The surface this binder covers is a mostly helical patch, broken by a short loop, with a mix of hydrophobic, polar and charged side chains. It belongs to the target, a Phytophthora RxLR effector PexRD54 WY domain-containing protein.

Target sequence: MMKTVREYYHDISLVDMIVSAMKASSTEKIAKRMELELFRNWHAVSHKTPDDIFQILELDEAGSMLLASPLLDMWIRYLTAFNKQTPSEKTSIIGTFLKYYDESELSQMIITAKGNTNTEKLASNLEDALSLYKNS

Starting minibinder, 64 residues: NSSNYSSEEKEKIKKILRGMLDLLKNEGFKPDTEEYREMIQDFIDHFEKIGEEELKKKAEKFLQ

Predicted complex (target, then binder):
Amino acid sequence: MMKTVREYYHDISLVDMIVSAMKASSTEKIAKRMELELFRNWHAVSHKTPDDIFQILELDEAGSMLLASPLLDMWIRYLTAFNKQTPSEKTSIIGTFLKYYDESELSQMIITAKGNTNTEKLASNLEDALSLYKNS
Amino acid sequence: NSSNYSSEEKEKIKKILRGMLDLLKNEGFKPDTEEYREMIQDFIDHFEKIGEEELKKKAEKFLQ
């Protein structure tokens, strides 16, 4: 139904389709290209900030699964593109996380993520960023 | 050989690519770039491989 795609434009359903397509070699290339078109629409048409997208991707409700979520990877890619295109409104990963999770929660997530090879590098970067925040 | 998808794979590919194609249509976003045209050709090729003639024709209109 044509309306269902528009109804999910800012919903998790379309994003889940892109993420699913990235996992299969047969659709990975199209999914990456579609992600870029979605990013352009979010930025140039819908004027969504990284904070807006964090909520659209439901990362504010991810809890202990935040650092393992494939939606976090997509959000980081959007934030990176946004910061490059709109440096006057530049936002940080840790600054966004602290709007939705307290330092104690993040510290625990970081410890857990350091024990997983897939998230260890992200966890180390976040540990450094959180340490700087805590000491300021 | 990339033409040998199972029935389950074909249905998954169909649902995902149809949703993406509908997004492009509804937003009217059509940049004049080689990257965009290559993406549309990839849609066309996938729909042909899975036997979705109507979706293939729909995607071809994006190049016109």

Every structure and outcome here comes from computational prediction rather than measurement. Each design edits the parent sequence, the best so far, and an edit is carried forward only if the design ranks higher.

## Design 1: E27D

Q: What does E27D, shortening an acidic side chain in the binder's first helix, do?

A: The ranking stays about level. Neither the starting binder nor this variant has a reliable position on the target, so there are no contacts to compare.

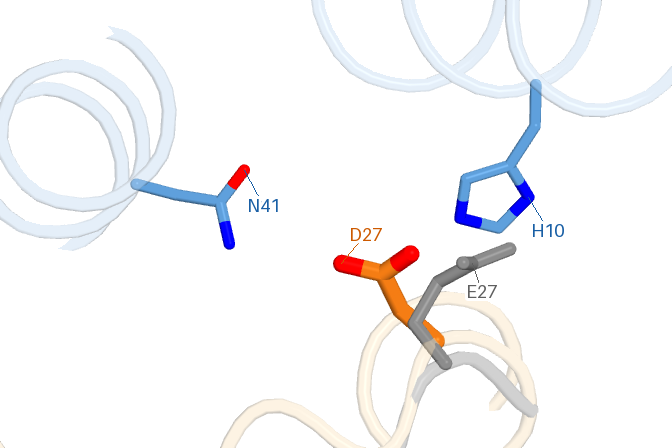
E27D near target H10 and N41, with the old binder laid onto the new pose (old side chain gray, new orange, target residues blue). Here and below, any dashes link polar atoms that lie close in one sampled model; a bond that most other predictions lack is treated as absent in the text.

## Design 2: E38R

Q: E38R reverses a charge in the binder's second helix. How does it fare?

A: It ranks lower. The binder's placement is uncertain before and after, leaving the loss unexplained.

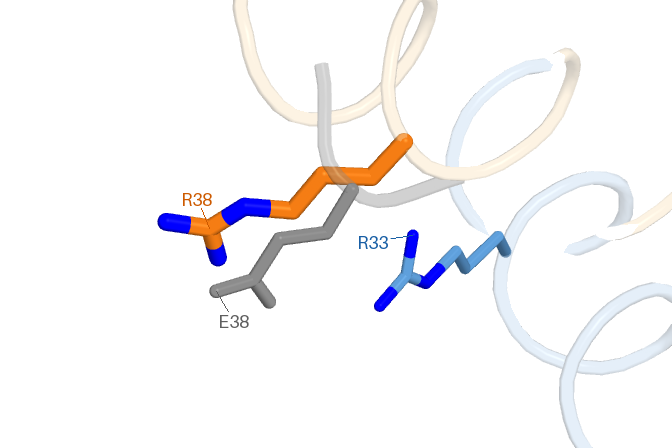
E38R beside target R33.

## Design 3: K12N

Q: What follows when K12N removes a positive charge from the first helix?

A: The predicted effect is negative. Again, neither version docks convincingly, so contacts offer no reason.

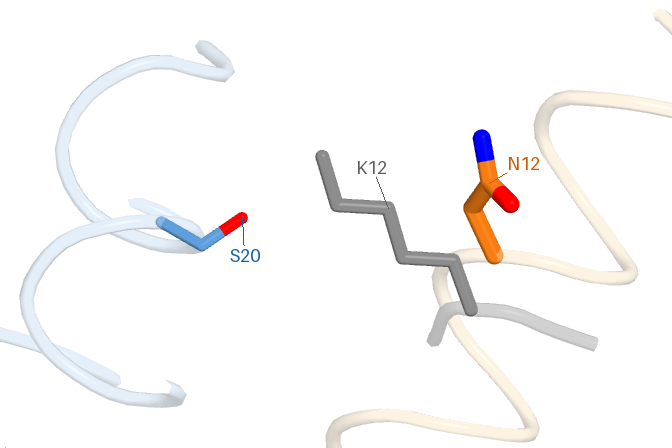
K12N with target S20.

## Design 4: Y36R

Q: Y36R trades a second-helix tyrosine for arginine. What happens?

A: There is a large predicted gain, and Y36R enters the parent sequence. The previously unplaced binder now has a defined position, with its R36 lying against target E37 and forming a salt bridge to it. This pairing of opposite charges probably helps anchor the helix, despite the positive target R40 nearby.

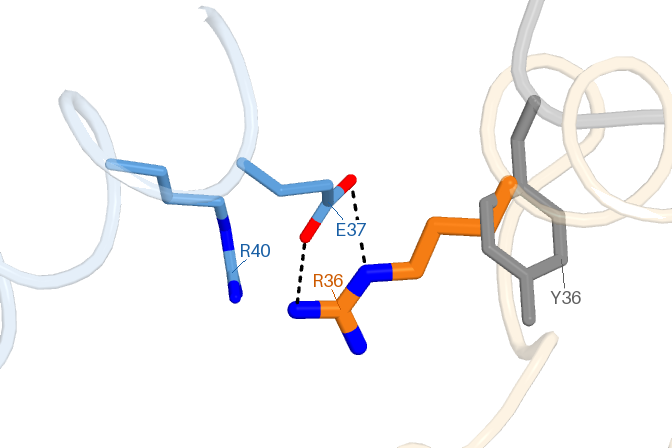
Y36R with target E37 and R40.

## Design 5: D42E

Q: Does it matter if D42E lengthens an acidic side chain in the second helix?

A: Computed binding goes down. Like D42, binder E42 rests on target K29 and I30 and forms salt bridges with K29 and R33; it also packs against R33. Elsewhere, binder L17 gives up target T27 to binder I13, and contacts around target S26 rearrange. The extra length may shift the binder's seating.

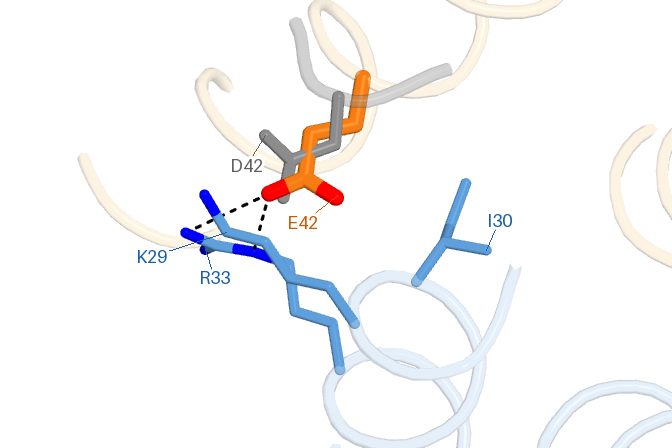
D42E among target K29, I30 and R33.

## Design 6: R36E

Q: How does R36E, a charge reversal in the second helix, compare?

A: The modelled interaction gets much weaker. Binder R36 pairs with target E37, whereas the E36 variant cannot be placed reliably. A glutamate would presumably repel E37, and target R40 apparently offers no adequate alternative partner.

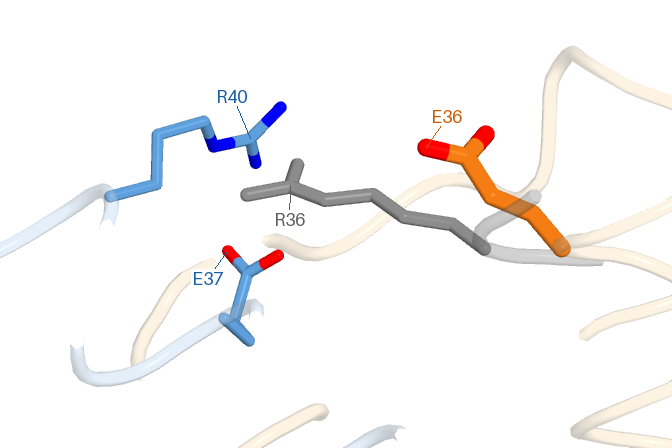
R36E with target E37 and R40.

## Design 7: Y5F

Q: Y5F removes a hydroxyl from a loop near the binder's N-terminus. What is the effect?

A: Computed binding is essentially unchanged. Binder Y5 has no consistent partner and F5 only grazes target A24, suggesting that this position is peripheral.

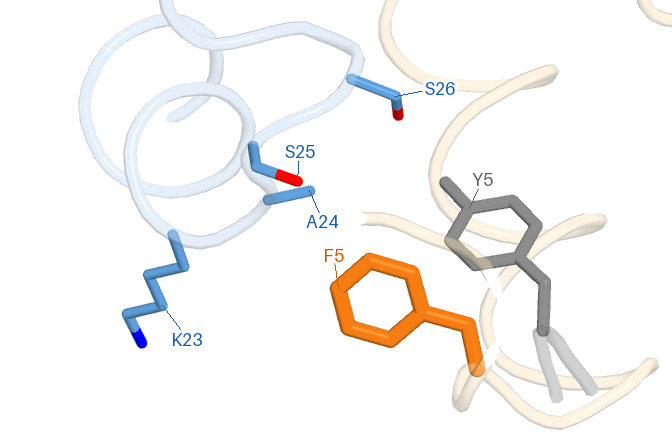
Y5F near target K23, A24, S25 and S26.

## Design 8: E27T

Q: What comes of E27T, placing a short, branched side chain in the first helix?

A: The result is a predicted loss. Binder E27 brushes target H10, while threonine finds no lasting contact. Among other shifts, binder L17 leaves target T27 and binder D42 stops packing against target K29. Threonine's branching suits helices poorly, which may matter more than losing the faint contact.

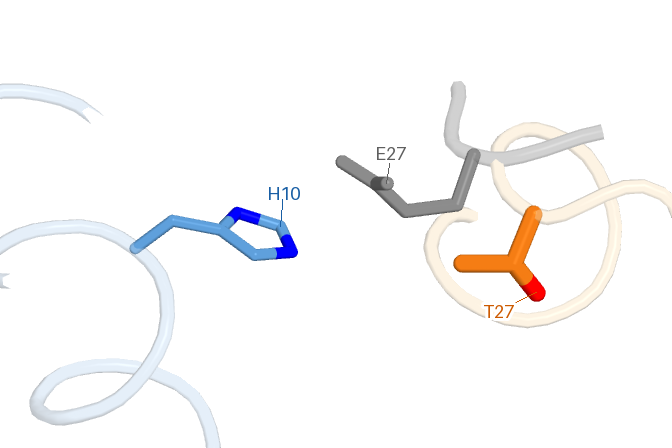
E27T beside target H10.

## Design 9: D42Q

Q: D42Q replaces a second-helix acid with a neutral amide. Where does it rank?

A: Far lower. Binder Q42 still lies against target K29 and I30, but the salt bridges to K29 and R33 disappear. Since the similarly sized glutamate costs less, negative charge appears to be the main requirement here, with aspartate's shorter reach preferred.

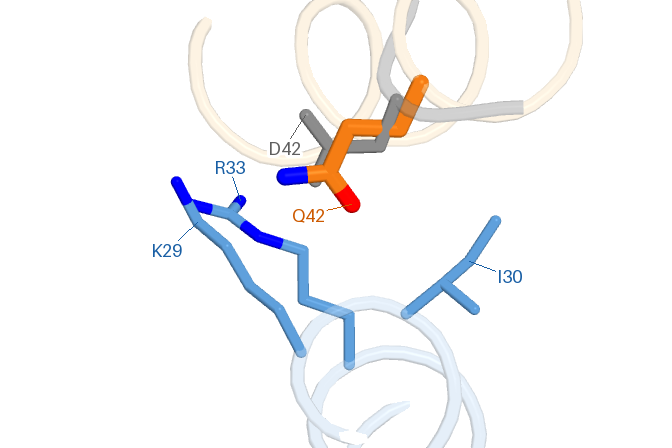
D42Q among target K29, I30 and R33.

## Design 10: L17F

Q: What if L17F puts an aromatic ring in the first helix?

A: Computed binding goes down sharply. Binder L17 nestles against target T27 and I30, but with phenylalanine the binder has no dependable placement. The rigid ring is probably too bulky for this space.

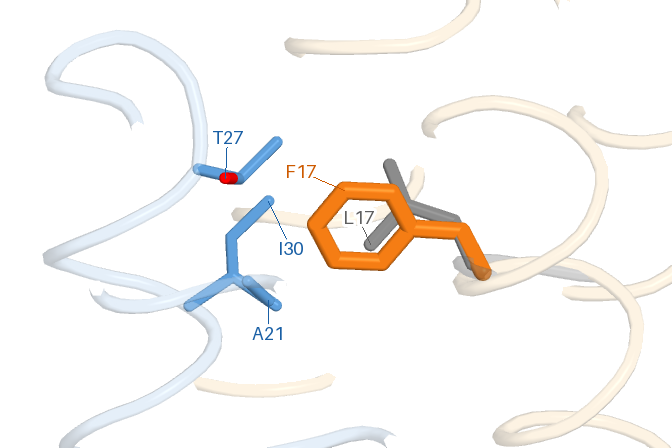
L17F with target A21, T27 and I30.

## Design 11: M20L

Q: M20L exchanges one hydrophobic residue for another in the first helix. How does it do?

A: It brings a large predicted loss. Binder M20 touches target M17, I18 and M34, while L20 misses M17. Binder D42 also loses its packing and salt bridge with target K29. Methionine's longer, flexible chain likely fits this nonpolar patch in a way that branched leucine cannot.

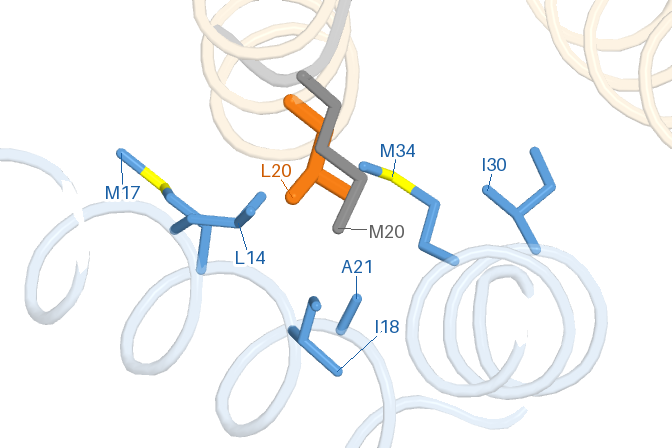
M20L amid target L14, M17, I18, A21, I30 and M34.

## Design 12: E27Q

Q: What does neutralizing a first-helix glutamate with E27Q do?

A: The predicted effect is negligible. Both side chains just skim target H10. Charge seems unimportant here, consistent with threonine's loss arising from its shape.

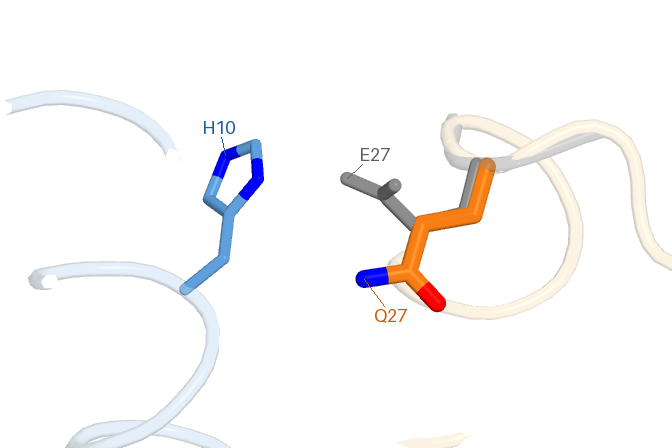
E27Q beside target H10.

## Design 13: L23Y

Q: L23Y swaps a first-helix leucine for tyrosine. What follows?

A: The modelled interaction gets stronger, and L23Y joins Y36R in the parent sequence. Binder Y23 keeps leucine's contact with target L14 and also reaches H10. The ring probably helps by covering more surface.

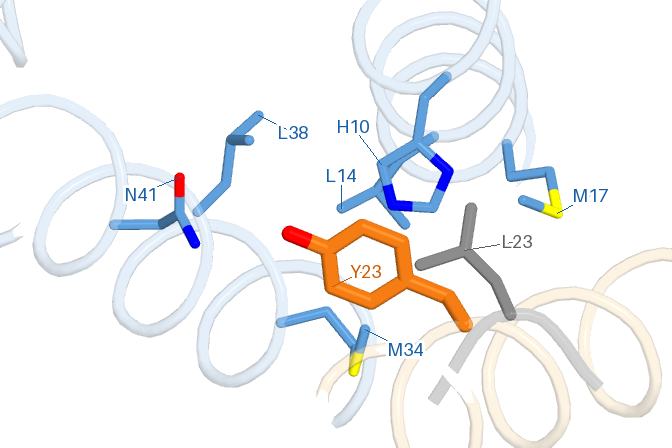
L23Y with target H10, L14, M17, M34, L38 and N41.

## Design 14: Y23W

Q: What happens when Y23W enlarges that ring?

A: Computed binding goes up, so the parent sequence now carries W23. Tryptophan retains target H10 and L14 and adds M34, E37, L38 and N41. Its broad indole appears to fill a space between target helices that tyrosine only partly occupies.

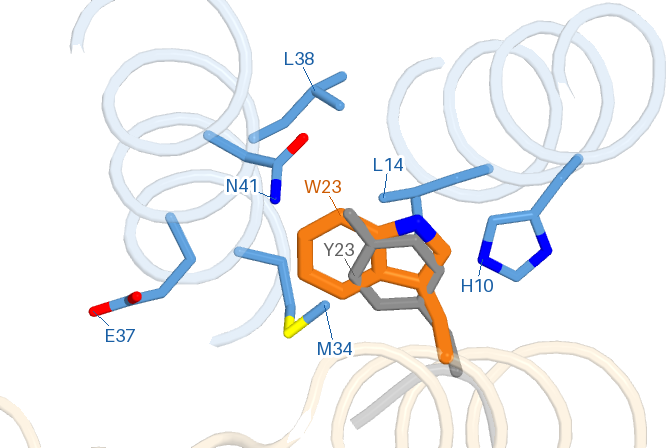
Y23W amid target H10, L14, M34, E37, L38 and N41.

## Design 15: W23S

Q: W23S makes the same position small and polar. How does it compare?

A: This design ranks lower. Binder S23 makes a hydrogen bond to target H10 but forfeits tryptophan's extensive packing, which the bond apparently cannot replace.

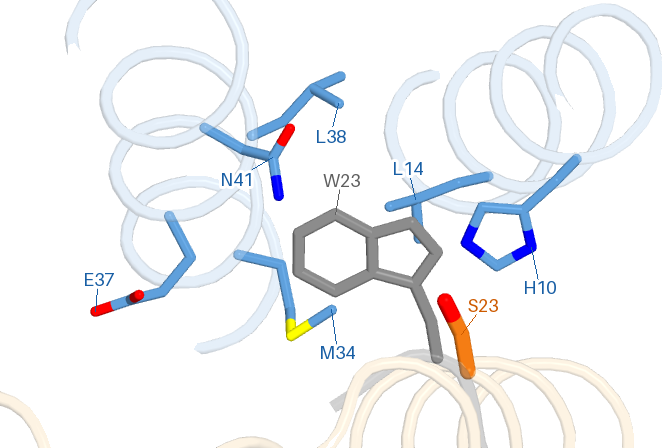
W23S with target H10, L14, M34, E37, L38 and N41.

## Design 16: W23Q

Q: And W23Q, placing a flexible amide there?

A: The modelled interaction gets weaker. Binder Q23 touches target H10 and L14 and hydrogen-bonds to the H10 backbone, but loses M34, E37, L38 and N41. Broad coverage again seems worth more than a polar bond.

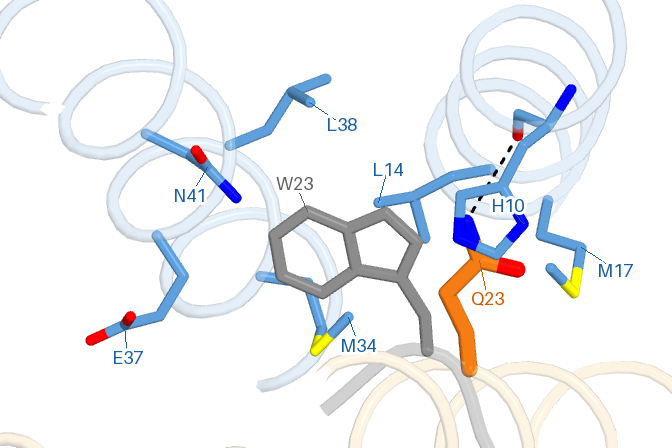
W23Q with target H10, L14, M17, M34, E37, L38 and N41.

## Design 17: N26H

Q: N26H introduces histidine into the first helix. What is the outcome?

A: The ranking hardly moves. Binder N26 lightly touches target R6 and H10, and H26 does the same with E7 and H10. A salt bridge appears between binder E27 and target K3, without evident benefit.

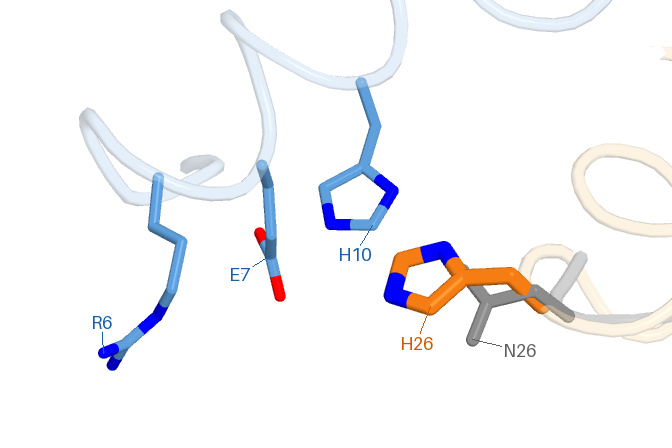
N26H near target R6, E7 and H10.

## What the target wants

The best design is L23W+Y36R, which ranks far higher than the start and has a confidently predicted interface.

Final sequence: NSSNYSSEEKEKIKKILRGMLDWLKNEGFKPDTEERREMIQDFIDHFEKIGEEELKKKAEKFLQ

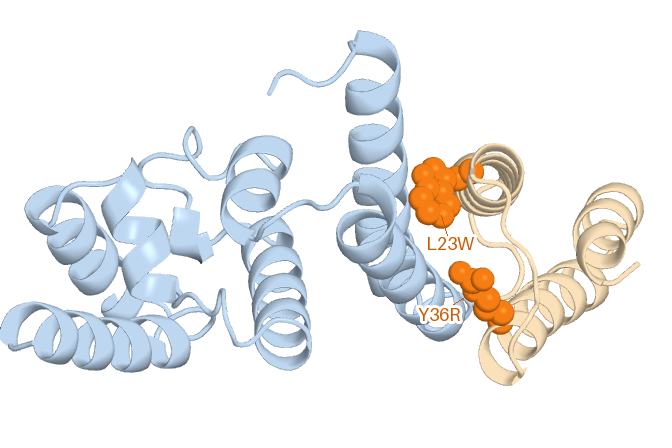
The final complex, with the target pale blue, the binder pale orange and the L23W+Y36R side chains as orange spheres.

The predictions favor a closely fitted hydrophobic face on the binder's first helix: a large aromatic at 23, spanning target H10, L14, M34 and L38; flexible methionine at 20, against target M17, I18 and M34; and leucine at 17, against target T27 and I30. Binder I16, L24, F29, M39, F43 and H46 add packing, though no edit tests them.

On the second helix, they favor complementary charges: arginine at 36 for target E37, and aspartate at 42 for target K29 and R33. Binder E38 also pairs with target R33 in the final model. Binder positions 5, 26 and 27 tolerate mild changes, although E27 hydrogen-bonds to target N41 in the final design and is untested in that setting.

The predictions argue against reversing the binder's charge at 36 or 38, neutralizing or lengthening D42, and using asparagine at 12, phenylalanine at 17, leucine at 20 or threonine at 27. At 23, they favor keeping tryptophan's wide contact over trading it for a hydrogen bond.